Fitting a nanobody to a DUF2384 domain-containing protein

The chemical problem at this site is how to cover a largely nonpolar surface, spread over helices and loops, while accommodating the polar groups scattered across it. The target is a DUF2384 domain-containing protein from Pseudomonadota, and the binder is a nanobody. All structures and binding outcomes here are computed, and none has been measured.

Target sequence: MSTTPHHDDFAKVLAAALEVQPDQQRAEIFIKIEPIAAFGGRTLLQLVAEGRTDAAISYLESISSGFEG

Starting nanobody: QVQLQESGGGLVQAGGSLRLTCALSERDDNILELGWFRQPPGKEREFVASLKVVFSITHYTDSVKGRFTISRDNAENTLYLQMNSLKTEDTAVYYCAARVYDPRRGGRTYDYWGQGTQVTVSS

This is the structural model for those sequences.
């Protein structure tokens, strides 16, 4: 279970989520639980499982990039 | 497609308070960030405050910190700007705006804007 490919990809998504929400527990809950309308209600974790880790990261980067960019 | 409409502007004396309201036409779960901007007479539109919808993270321009508060009511699909300790320099047309995520185009710019509401602060 801990050696699946999406485990490493989860860490990448978590790193991007921590740029938005530094509280790791809240960031992990968001990745695992929150349905994202732009992805048909799938969670970021589900995107990772589908091989769409880059899309999950891009979404998180869009959240963090607004006013500062 | 989200549509925004501001209200609550008017004439107020310096030191007073005013609350602006921005009604969103529909719930849009793809909104990344909501913001308030203002255009003072004869000047360019400038940033006032923003709220990132995920985690409710707020940011303010320096001149309004401690005086203005951005907030929203998800049940009413409404964004607010509470403006306290108003100064004549706060006189402007105030706009609410939304930055919306689109998987094909991203969401790096504010693409949806209201019509504006006038706030005039007299001495």

Numbering runs sequentially along each chain and follows no antibody scheme. Each step makes one edit to the incumbent, the best design so far.

For F55Y, in CDR2, the predicted result is a loss of binding against the starting design, which stays. The binder's F55 lies against target V20, Q21 and F30. Tyrosine adds only a hydroxyl, which may be awkward to bury there, but the variant has no reliable pose in which to check that.

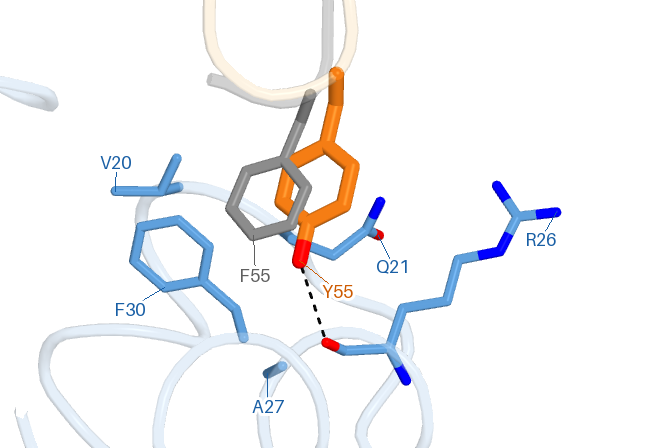
F55Y beside target V20, Q21, R26, A27 and F30, with the old side chain gray, the new one orange and target residues blue. Throughout, dashed lines are the polar contacts of just the one model drawn; only those that persist from model to model count as bonds in the text.

V54A, also in CDR2, improves predicted affinity and becomes the incumbent. Alanine keeps both of valine's partners, target F30 and I63, while binder D29 picks up target A37. Losing the branched side chain may let the loop settle more comfortably, though the contacts say little about why.

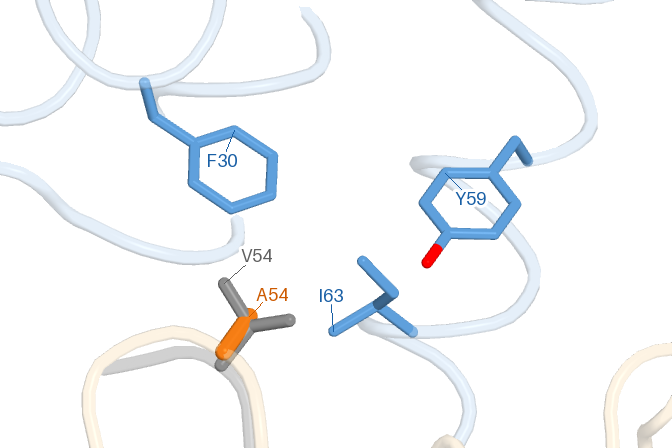
V54A with target F30, Y59 and I63.

Introducing Y101L in CDR3 lowers predicted binding sharply, and the incumbent stands. The tyrosine rests on target A38, Y59 and S62, whereas the leucine variant cannot be placed with confidence. I infer that this spot needs more than hydrophobicity, probably the reach and flat face of the ring.

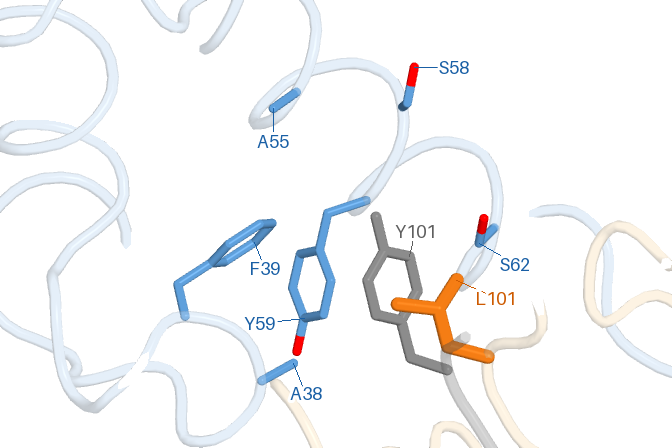
Y101L with target A38, F39, A55, S58, Y59 and S62.

With F55L, the computed result is a large loss, so phenylalanine stays. In the incumbent its ring spans target V20, Q21, R26 and F30. Leucine yields no dependable pose, and is plausibly too short to bridge that patch.

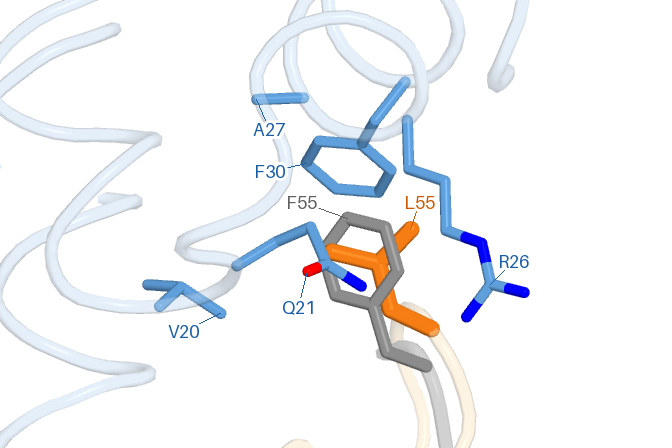
F55L with target V20, Q21, R26, A27 and F30.

A54F leaves predicted affinity about where it is, and alanine is retained. The ring keeps target F30 and I63 and reaches E34 and Y59, but binder D29 and N30 lose their packing against target A37 and A38. There is evidently room for bulk, with gains here perhaps cancelled in CDR1.

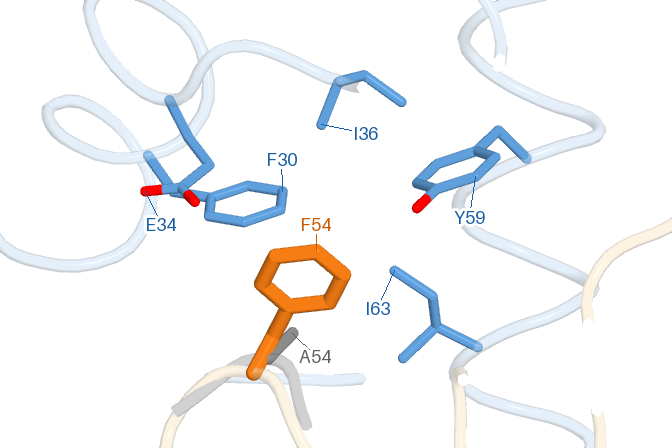
A54F with target F30, E34, I36, Y59 and I63.

Putting L32Y into CDR1 is expected to lower binding, and it is dropped. Leucine touches target Y59 and S62, while tyrosine trades Y59 for I63. Binder E33 and S50 gain target F67, but E33 also comes near the like-charged target E68, and binder K52, A54 and F55 each lose a contact. The ring seems to unsettle the neighbouring loop.

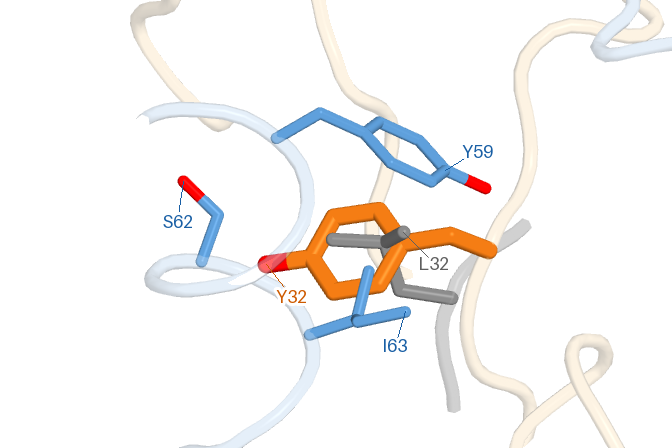
L32Y with target Y59, S62 and I63.

For F55W, the prediction is a large gain, and this becomes the incumbent. Tryptophan keeps target V20, Q21 and F30, adds A27 and forms a hydrogen bond to the backbone of R26, although binder D29 lets go of target A37. The indole offers a broader face and an NH donor. Given the tyrosine result, the shape of the ring and the placement of its donor probably both matter.

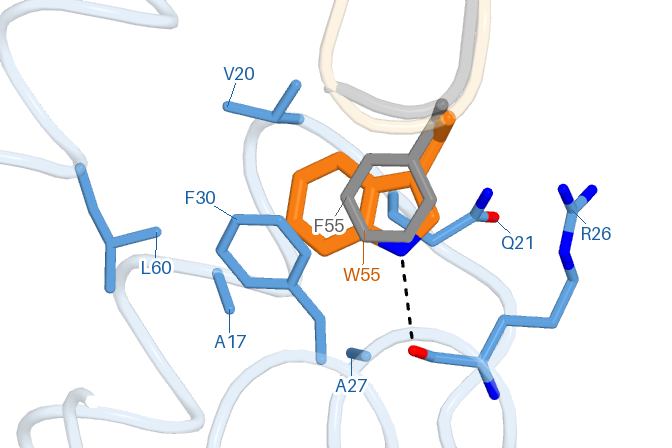
F55W with target A17, V20, Q21, R26, A27, F30 and L60.

Y101H greatly weakens predicted affinity and is discarded. Tyrosine now covers target A38, F39, Y59 and S62. Histidine holds A38 and Y59 and hydrogen-bonds to S62, but loses F39. Binder G106 also loses its backbone hydrogen bond to target S62, and binder E33 its contact with target G66. As with leucine, a smaller side chain seems unable to fill the site.

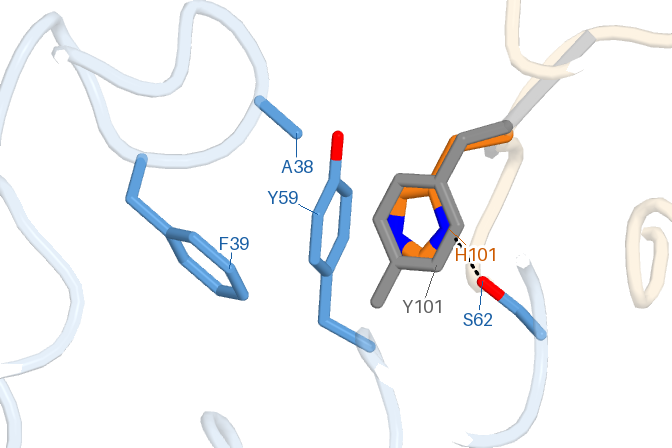
Y101H with target A38, F39, Y59 and S62.

Introducing L32W cuts predicted binding heavily, so leucine remains. Tryptophan keeps target Y59 and S62 and adds I63, yet binder R99 loses its hydrogen bonds to the backbone of target S62 and I63, along with its packing on G66. As with tyrosine, binder E33 and S50 meet target F67, and E33 approaches target E68. Both aromatics appear to gain local contact by displacing their neighbours.

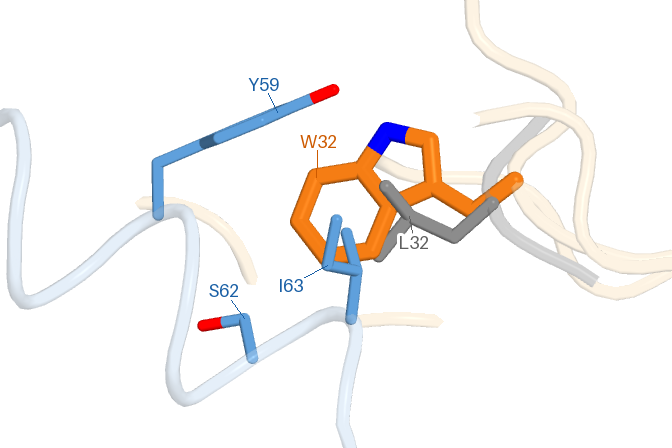
L32W with target Y59, S62 and I63.

G107D, in CDR3, comes out as a predicted loss and is not kept. The glycine only grazes target S62 and S65, and aspartate finds no lasting partner. Binder D29 regains target A37, but binder R99 loses target G66 and the backbone hydrogen bond from binder G106 to target S62 disappears. Glycine may allow a loop conformation that aspartate disfavors.

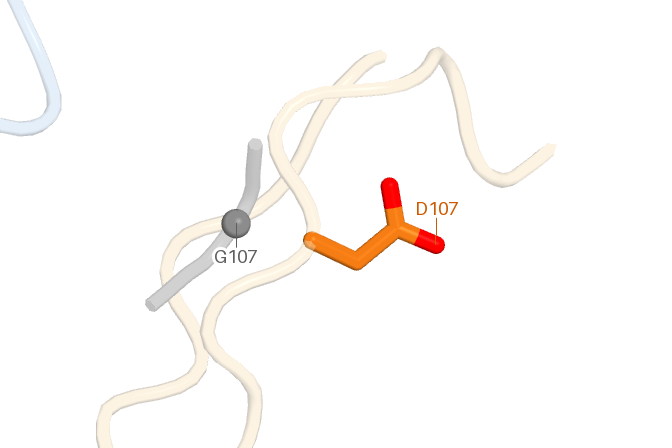
G107D, with the old binder laid onto the new pose and no target residue near enough to draw.

R99L, in CDR3, improves predicted affinity and becomes the incumbent. Arginine hydrogen-bonds to the backbone of target S62 and I63, whereas leucine gives up those bonds, keeps G66 and adds F67. Binder K52 switches from packing against target I63 to hydrogen-bonding with its backbone, and binder L32 gains I63. Binder E33 moves from target G66 to F67, which binder F47 releases. Leucine probably suits this nonpolar loop and avoids the cost of burying a charge, while the lysine takes over part of the polar work.

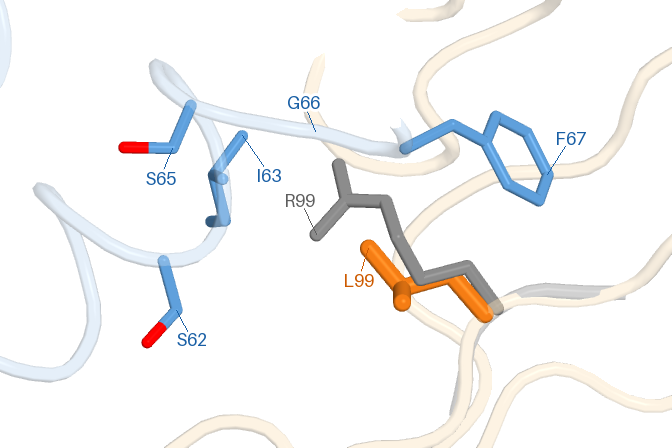
R99L with target S62, I63, S65, G66 and F67.

Introducing A54G lowers predicted binding, and alanine stays. Its methyl sits against target F30, which glycine only brushes. Binder W55 shifts toward target L60 and I63, losing A27 and the hydrogen bond to R26, and binder G106 loses a backbone hydrogen bond to target S58. The methyl may help hold the loop so that the tryptophan seats properly.

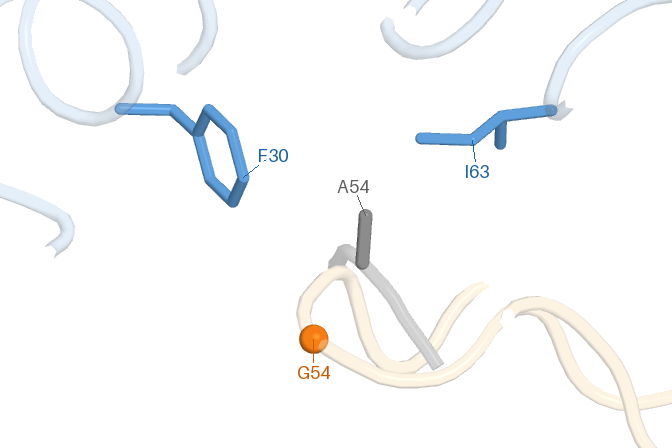
A54G with target F30 and I63.

For A97D, at the base of CDR3, the computed result is a large loss, and the incumbent holds. Alanine lies against target F67, and no trustworthy pose emerges with aspartate. Burying a carboxylate against a phenyl ring is the likely penalty.

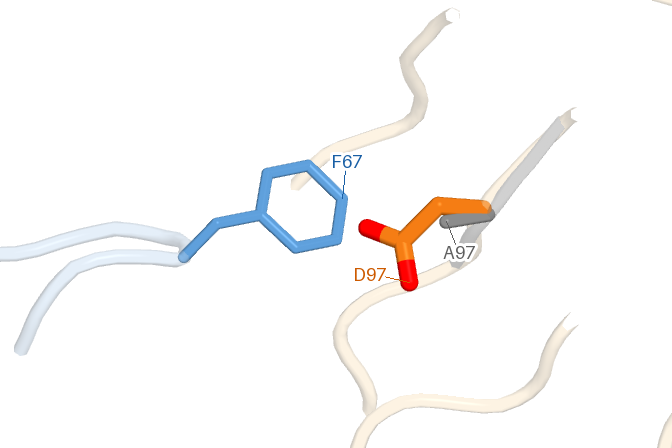
A97D beside target F67, with the variant laid onto the earlier design's pose.

R108E, in CDR3, leaves predicted affinity essentially unchanged and is not adopted. Neither side chain makes a persistent target contact, which fits the indifference to charge reversal. Binder G106 loses its hydrogen bond to target S58 at no evident cost.

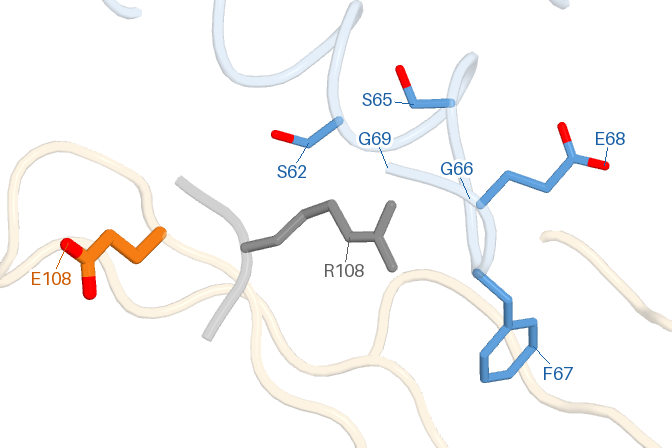
R108E with target S62, S65, G66, F67, E68 and G69.

Putting E33Y into CDR1 is expected to lower binding steeply, so glutamate remains. It both packs against target F67 and hydrogen-bonds to that residue's backbone. The tyrosine variant has no convincing pose, so I can only suggest that the ring crowds this spot and cannot reproduce the bond.

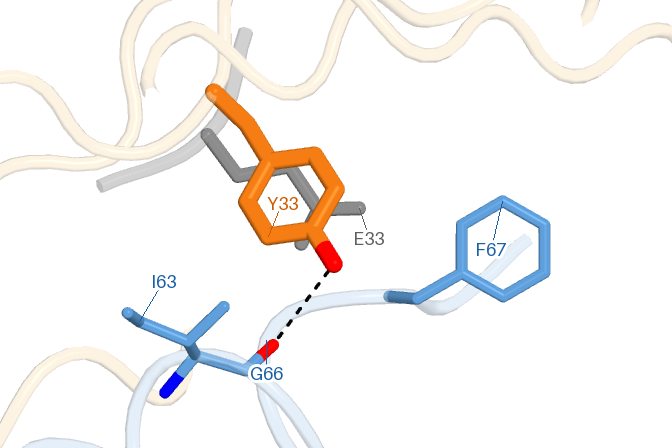
E33Y with target I63, G66 and F67.

For L34M, in CDR1, the predicted result is parity with the incumbent, which is retained. Both side chains make only glancing contact with target F67, so this conservative swap changes little.

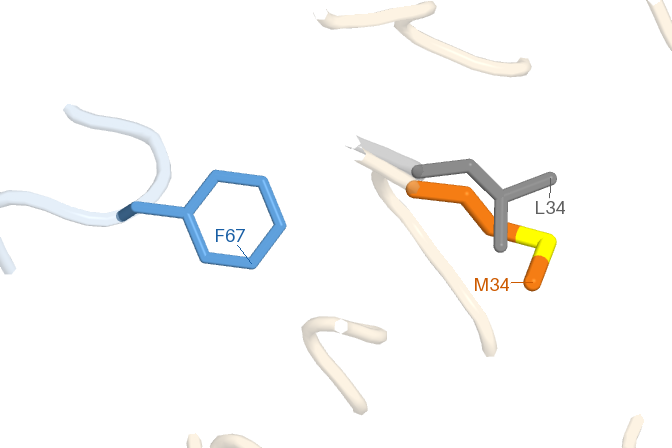
L34M with target F67.

The best design overall carries V54A, F55W and R99L. It has a confidently modelled interface and is predicted to bind far better than the starting nanobody.

Final nanobody: QVQLQESGGGLVQAGGSLRLTCALSERDDNILELGWFRQPPGKEREFVASLKVAWSITHYTDSVKGRFTISRDNAENTLYLQMNSLKTEDTAVYYCAALVYDPRRGGRTYDYWGQGTQVTVSS

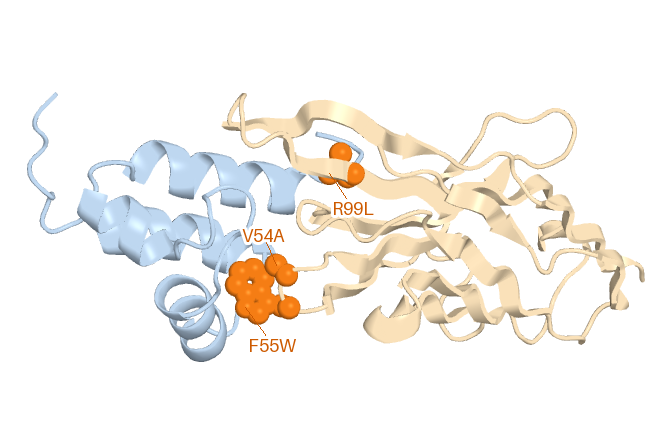
The final complex, with the target pale blue, the binder pale orange and the side chains that differ from the start as orange spheres.

The predictions favor a binder that covers three patches. Over target V20, Q21, R26, A27 and F30, they favor tryptophan at binder position 55, with its broad ring and hydrogen bond to the R26 backbone. Alanine suffices beside it at 54, where phenylalanine does about as well and valine and glycine do worse. Over target A38, F39, Y59 and S62, they favor the full tyrosine ring at binder 101, with a compact leucine at 32 covering target Y59, S62 and I63. Around target F67, they favor nonpolar side chains, leucine at binder 99 and alanine at 97, with binder E33 and K52 bonding to the backbone of target F67 and I63, respectively.

The models argue against leucine or tyrosine at binder 55, smaller side chains at 101, bulky aromatics at 32, tyrosine at 33, and aspartate at 97 or 107. Binder positions 34 and 108 tolerate the swaps tried. Extra contacts at one residue are not enough for a predicted gain, since the rest of the interface has to stay well seated around it.